The starting design was a 64-residue minibinder with two helices lying against its target, a C-type lysozyme inhibitor domain-containing protein.

Target: MKKWLLAASLAAICGGAFGAPLHLDDVQTKNRQTRKYTCATGRILHVTYWNTANGQSFALVPVKGKQLLFVNTIAASGAKYQAGSYTWWTKGPRADLYDATAGENAPPVLSDCITLNR

Starting binder: NSSDELKELIEEIIDAILYFIMLLTRYMEAAGGPSSRQRKLYNQIKDAAGEAIQELLELEEENN

Here is the predicted structure of the unmutated complex.
Amino acid sequence: MKKWLLAASLAAICGGAFGAPLHLDDVQTKNRQTRKYTCATGRILHVTYWNTANGQSFALVPVKGKQLLFVNTIAASGAKYQAGSYTWWTKGPRADLYDATAGENAPPVLSDCITLNR
Amino acid sequence: NSSDELKELIEEIIDAILYFIMLLTRYMEAAGGPSSRQRKLYNQIKDAAGEAIQELLELEEENN
Repeated sequence: MKKWLLAASLAAICGGAFGAPLHLDDVQTKNRQTRKYTCATGRILHVTYWNTANGQSFALVPVKGKQLLFVNTIAASGAKYQAGSYTWWTKGPRADLYDATAGENAPPVLSDCITLNR
Repeated sequence: NSSDELKELIEEIIDAILYFIMLLTRYMEAAGGPSSRQRKLYNQIKDAAGEAIQELLELEEENN
């Protein structure tokens, strides 16, 4: 299936108004930012963040060769983003990736990921 | 030019996708706890959205 067609279909559903183009300037997400992380194993990740005007945040995080869309959730410290069983937990320039299926005391799947964009 | 128009369209599509996911997330939170079927569908929709956004970002980069 053409990937472009999937994206166009989703946009049509979200548009809601027939006969006029969707005017997303009124509902646009705030700044898109891509951060480069270097994790403890030397692995490099590029994570893209979006914030909406309504306060919802998203992260696109590469996990096992796929880009997963994480949705921000409330956290006592830092910011937690969730996708399925995965949690991407950021605290300042540091982040870890956890997998809930690994057990409650399991180490992070990716640890000590550091971004140097000050 | 047509390259600038394509990039603008790509950004609008990504914003629409994220707006839809935001609405769906708020519905799931308001429902007093989703059923396992609803949670599965929600995660499937988010996975599809992530894939689509990645492809849109790649297309945008190819046209720079």

The binder's I14, L18 and I21 (helix 1) and I53 and L57 (helix 2) covered a hydrophobic patch formed by the target's strand residues W50, F58 and L69. Beside it, binder E11 and E60 made salt bridges with target R32, and binder D15 hydrogen-bonded to target T29. All structures and outcomes here were computed, not measured.

## Candidate 1

In L18->Y + Y42->V + N43->S + L57->E, both original leucines touched target W50, while the other two residues only grazed the target. The predicted interface became far weaker. No reliable pose emerged, perhaps because a bulky ring and a charge suited the hydrophobic patch poorly.

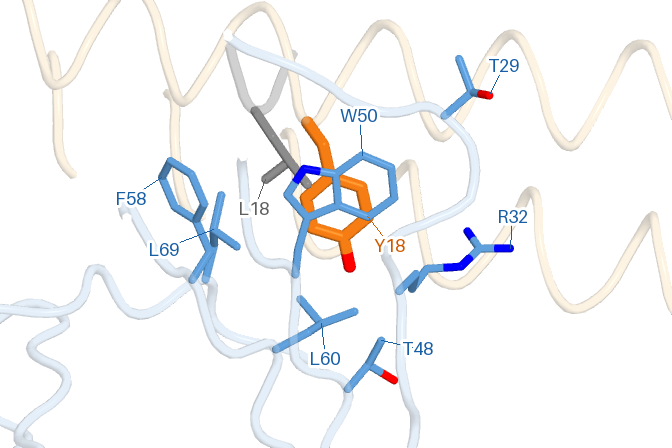
L18->Y near target W50, F58 and L69, with the old side chain gray, the new one orange and target residues blue. Only one of the repeated predictions is pictured each time, with dashes for its possible hydrogen bonds; a bond that most other predictions lack is treated as absent in the text.

## Candidate 2

The start was next changed by L6->A + L9->H + E12->D, where only E12 had a steady contact, with target L24. There was no net effect on predicted binding. D12 lost that contact, suggesting it mattered little.

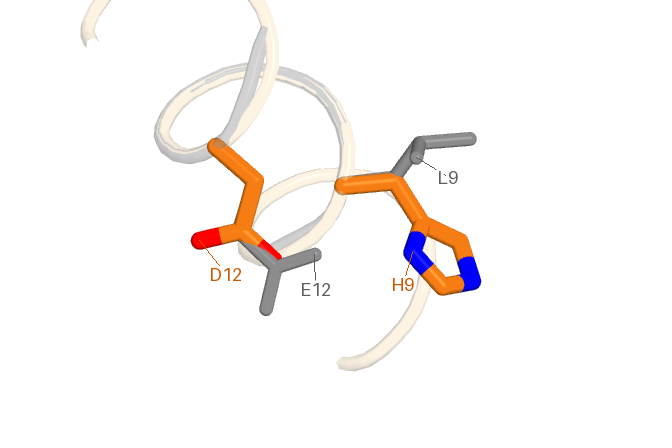
E12->D and L9->H, with the old binder laid onto the new pose and no target residue close enough to draw.

## Candidate 3

Before I21->V + E29->R + K46->V, I21 rested on target F58 and L69, E29 had no steady partner, and K46 skimmed target L69. This candidate was predicted to enhance affinity and became the current lead.

The pose shifted: V21 kept both contacts, V46 settled on target L69, and R29 hydrogen-bonded to target Q56 and the N72 backbone. Binder E11, I14 and D15 also gained contacts with target T29. Valine plausibly suited a leucine neighbor better than lysine had, and arginine offered hydrogen-bond donors that glutamate lacked, but no mutation was isolated.

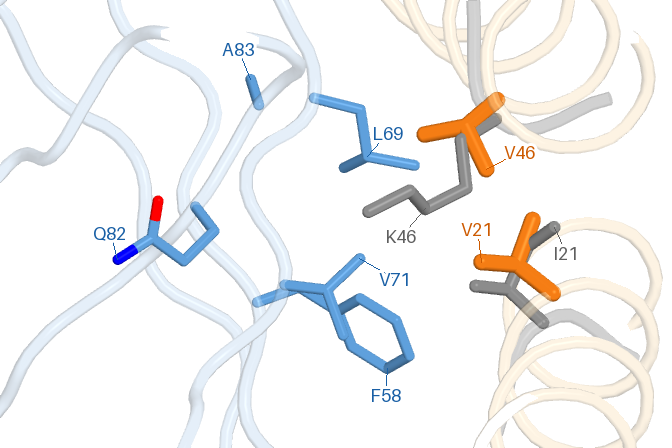
I21->V and K46->V near target F58, L69 and V71.

## Candidate 4

Y19->I + V21->Y + E51->Q + E60->R altered residues touching target L24, F58, Q67 (lightly) and R32, respectively. The modelled interface weakened sharply, with no dependable pose. Tyrosine may have crowded the patch, and R60 would have replaced a salt bridge with repulsion.

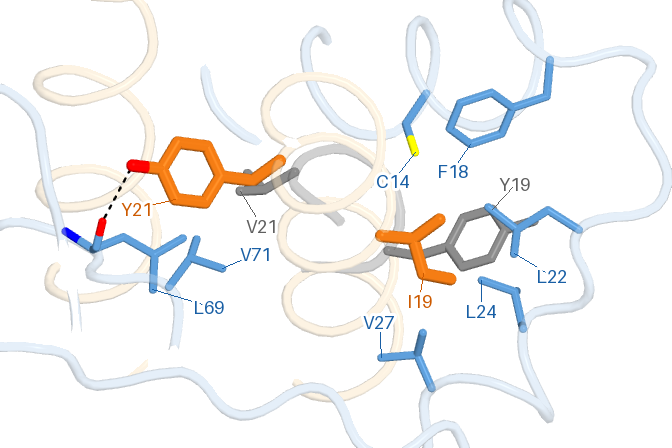
Y19->I and V21->Y near target L24, V27 and L69.

## Candidate 5

In F20->Y + Y42->S + E51->D, F20 had touched target L10, while Y42 and E51 brushed target V71 and Q67. Predicted binding was severely impaired. D51 gained a salt bridge with target K66, but Y20 lost its contact and the pose shifted. The recently gained contacts with target T29 disappeared, which may have outweighed the bridge.

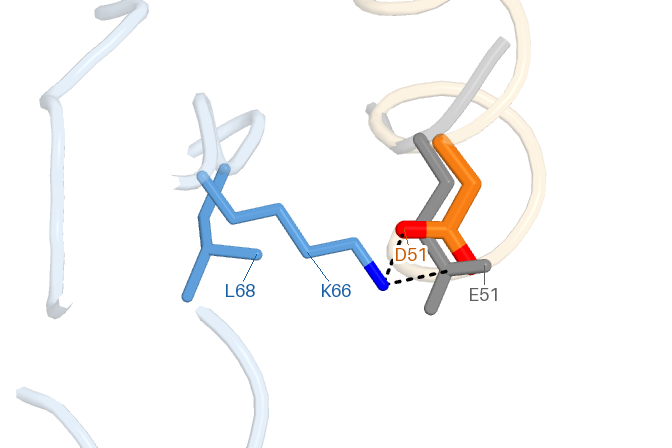
E51->D near target K66 and L68, with the old binder laid onto the new pose.

## Candidate 6

E12->H + I13->R + E51->A + A52->E involved just one faint contact, between E51 and target Q67. The set was computed to enhance affinity and became the current lead. The contacts do not explain why: the new residues added none, and binder E11 lost its hydrogen bond to target T29.

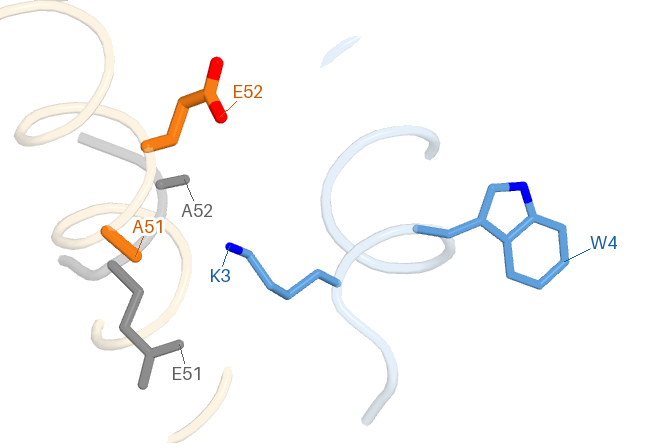
E51->A and A52->E near target K3 and W4.

## Candidate 7

D15->F + L18->F + R26->Q + Q44->H replaced the aspartate bonded to target T29, the leucine on the patch and two peripheral residues. The predicted interface became much weaker.

Both rings touched the target and Q26 reached target L22, but position 15 lost its hydrogen bond and binder I14 left target W50. The added bulk may have disturbed the neighboring packing.

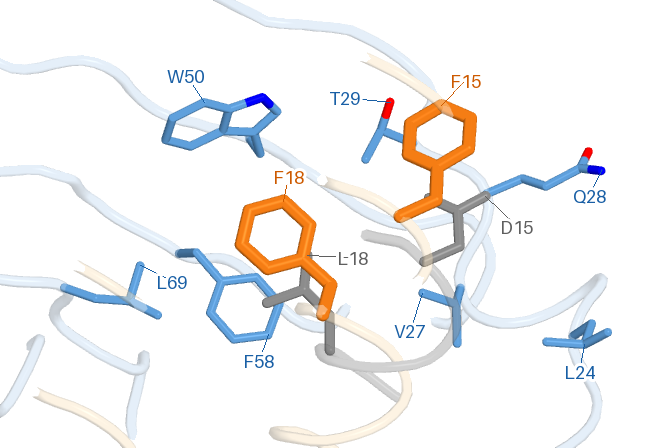
L18->F and D15->F near target T29, W50 and F58.

## Candidate 8

Of the residues changed by E5->I + H12->K + Q54->E, only Q54 had a steady partner, target Q67. Predicted binding was essentially unchanged. E54 kept that contact, probably because glutamate and glutamine are similar in shape.

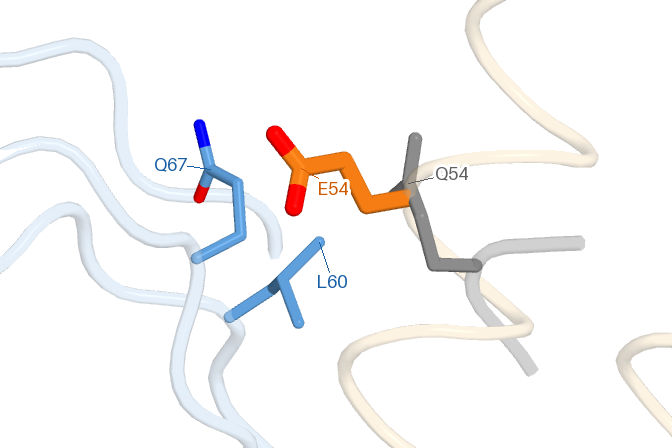
Q54->E near target L60 and Q67.

## Candidate 9

D15->H + M22->T + L57->W + E60->D changed residues contacting target T29, Q56, W50 and R32, respectively. This candidate was predicted to reduce affinity greatly.

H15 bonded to the target's V27 backbone instead of T29, and W57 spread onto target R32 and L60. However, T22 kept only target Q56, D60 lost the salt bridge, and binder I53 left target W50. The two shortened side chains probably lacked reach.

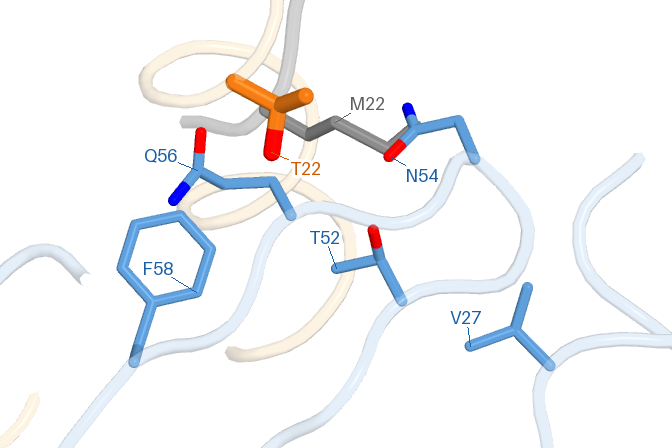
M22->T near target V27, N54 and Q56.

## Candidate 10

Before L18->W + T25->I + Y42->L + Q54->S, L18 sat on the patch, Q54 met target Q67, and the others grazed target V71. The computed interface became far weaker and no trustworthy pose remained. Tryptophan may have been too large for position 18.

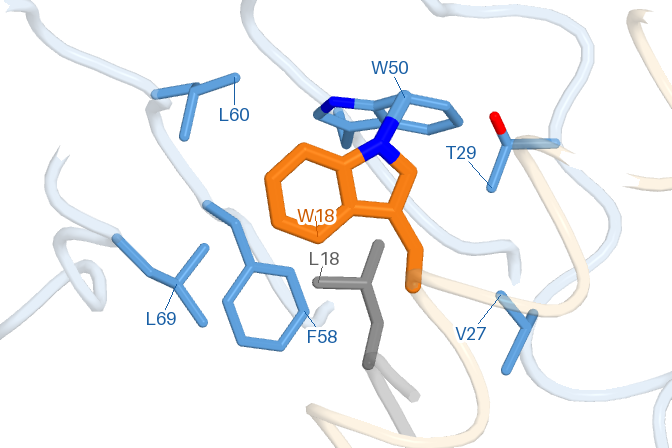
L18->W near target W50, F58 and L69.

## Candidate 11

In R26->Q + S36->R + E55->A + E61->D, R26 had brushed target N54 and E55 had paired with target K3. No net change in predicted binding followed. None of the new residues made steady contact, so that salt bridge appeared dispensable.

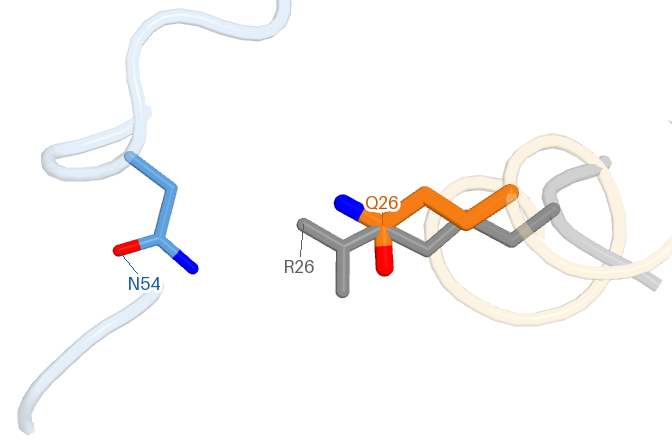
R26->Q near target N54.

## Candidate 12

D15->Y + A16->P + L18->F + L57->R replaced the partner of target T29, an alanine near target L24, and two leucines on target W50. Predicted affinity fell steeply, and the binder could not be placed reliably. Proline could have distorted helix 1, while the other mutations brought bulk or charge to the interface.

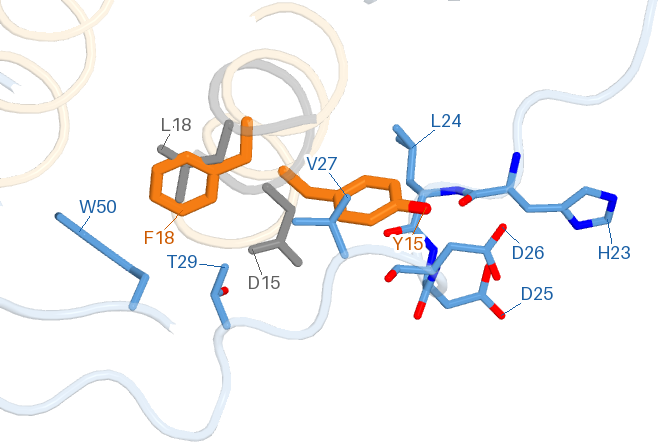
L18->F and D15->Y near target V27, T29 and W50, with the variant laid onto the earlier pose.

## Candidate 13

Before A16->G + F20->G + I45->F + I53->Y, F20 touched target L10 and C14, I53 touched target W50 and L69, and the others made only glancing contact. The modelled interface became far weaker.

Y53 lay against target L60 and Q67 instead, G20 lost its contacts, and binder I14 and V21 left target W50 and F58. The ring probably fitted poorly, and two glycines may have loosened helix 1.

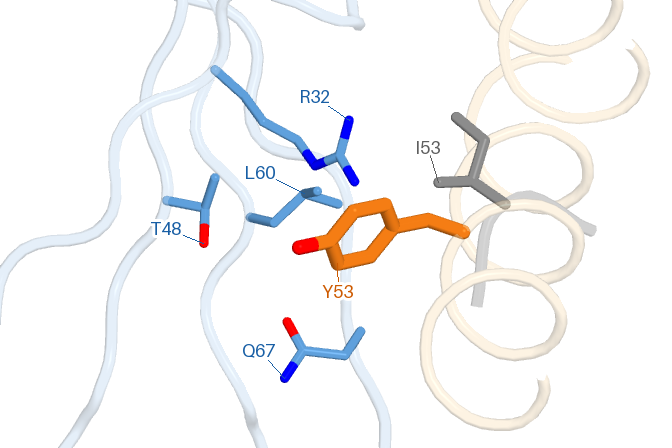
I53->Y near target L60 and Q67, with the old binder laid onto the new pose.

## Candidate 14

N1->S + F20->V + R39->Q + Q54->E changed two contacting residues, F20 on target L10 and C14, and Q54 on target Q67. Predicted binding stayed about level. E54 kept its partner while V20 had none, suggesting the phenyl ring was unnecessary.

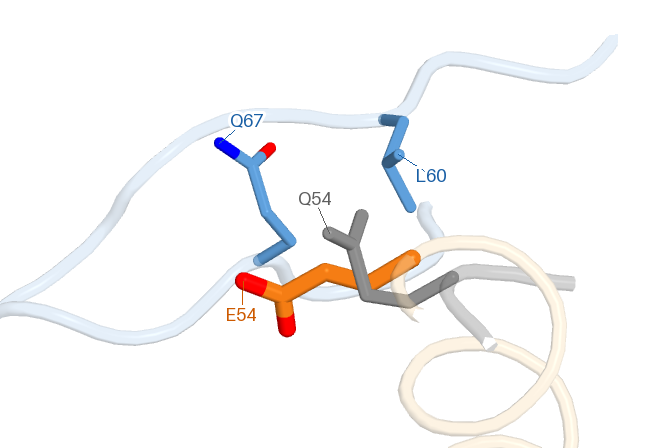
Q54->E beside target L60 and Q67.

## Candidate 15

In K7->N + A16->V + F20->V + L41->R, A16 had skimmed target L24, F20 had touched target L10 and C14, and the others lacked steady contacts. The set was predicted to enhance affinity and became the current lead.

V16 packed against target L24, while V20 again had no partner. Binder M22 reached target T52, and binder R26 bonded to the target's A20 backbone. Valine's extra hydrophobic surface at 16 is a plausible contributor, though it was not tested alone.

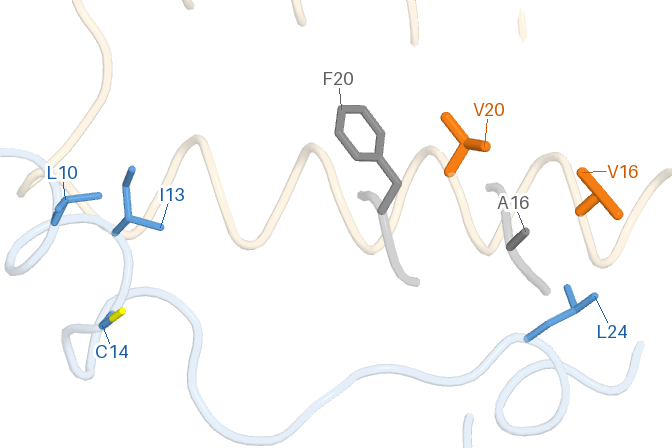
A16->V and F20->V near target L10, C14 and L24.

## Candidate 16

Before M22->H + R26->A + A30->S + G50->I, M22 touched target L22, T52 and Q56, R26 held target A20 and L22, and the others made light contact. The predicted interface became weaker.

In a shifted pose, H22 bonded to target Q56 and I50 packed on target Q67, L68 and L69. A26 had no partner, however, and binder Y19 lost its bond to the target's L22 backbone. Releasing that loop may have cost more than was gained.

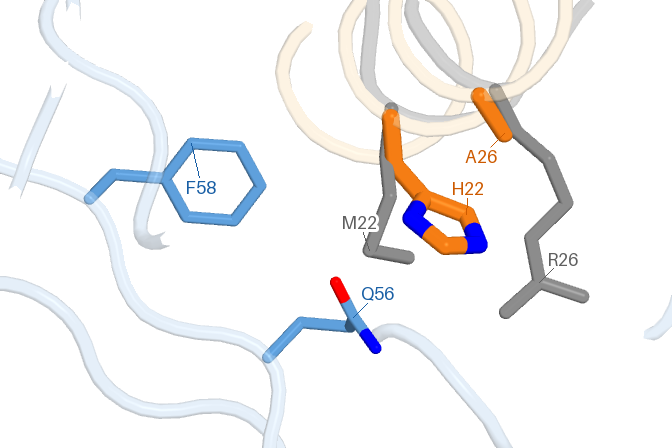
M22->H and R26->A with target Q56 and F58, the old binder laid onto the new pose.

## Candidate 17

I14->F + D15->E + L18->I changed two residues on target W50 and the aspartate bonded to target T29. There was no net effect on predicted binding.

F14 and I18 kept the old contacts. E15 lost its hydrogen bonds and some packing elsewhere slipped, but binder E11 bonded to target T29 and the K30 backbone, possibly compensating.

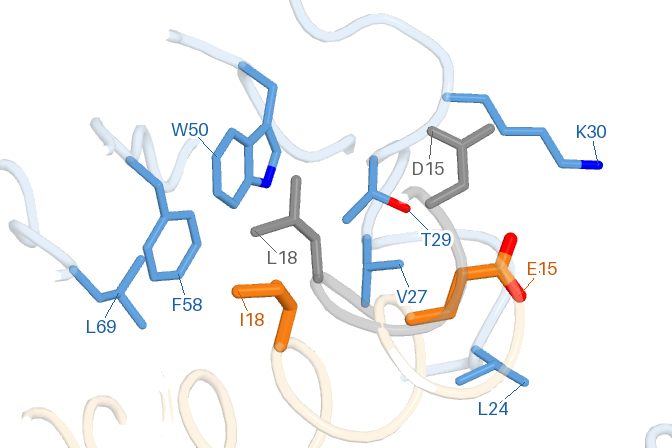
L18->I and D15->E near target V27, T29 and W50.

## Candidate 18

D15->A + L18->V + M22->N + Q54->E altered residues contacting target T29, W50, T52 and Q67, respectively. This candidate was computed to reduce affinity greatly.

N22 bonded to target T52 and N54, but A15 and E54 lost hydrogen bonds, and V18 no longer reached target W50 or L69. The smaller side chains probably left the interface underfilled.

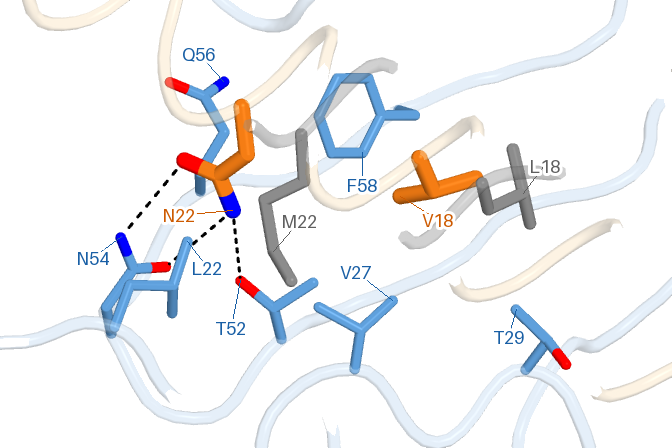
M22->N and L18->V near target T52, N54 and F58.

## The resulting design

Candidate 15 was the overall best, with far better predicted binding than the start. It carried the mutations of candidates 3, 6 and 15.

Final binder: NSSDELNELIEHRIDVILYVVMLLTRYMRAAGGPSSRQRKRYNQIVDAAGAEIQELLELEEENN

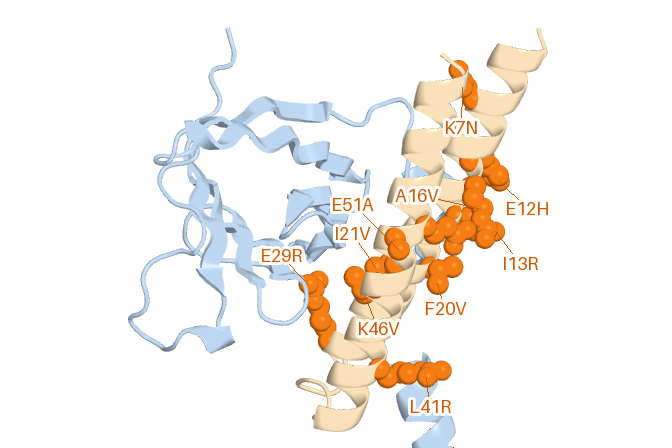
The final complex, with the target pale blue, the binder pale orange and side chains differing from the start as orange spheres.

Since mutations came in groups, the preferences at single positions are inferences. The predictions favored hydrophobic residues at binder positions 14, 18, 21, 46 and 53 over target W50, F58 and L69, with leucine or isoleucine at 18. Binder V16, Y19 and M22 extended the packing toward target L22 and L24. Around this core, they favored polar side chains that reached their partners: D15 for target T29, E11 and E60 for target R32, R26 for the target's A20 backbone, and R29 for target Q56 and N72.

The predictions disfavored sets with aromatics at 15, 18, 21 or 53, smaller residues at 15 and 18, polar replacements at 22, charge at 57, or proline or glycine within helix 1. New polar contacts did not rescue candidates that gave up established packing and hydrogen bonds.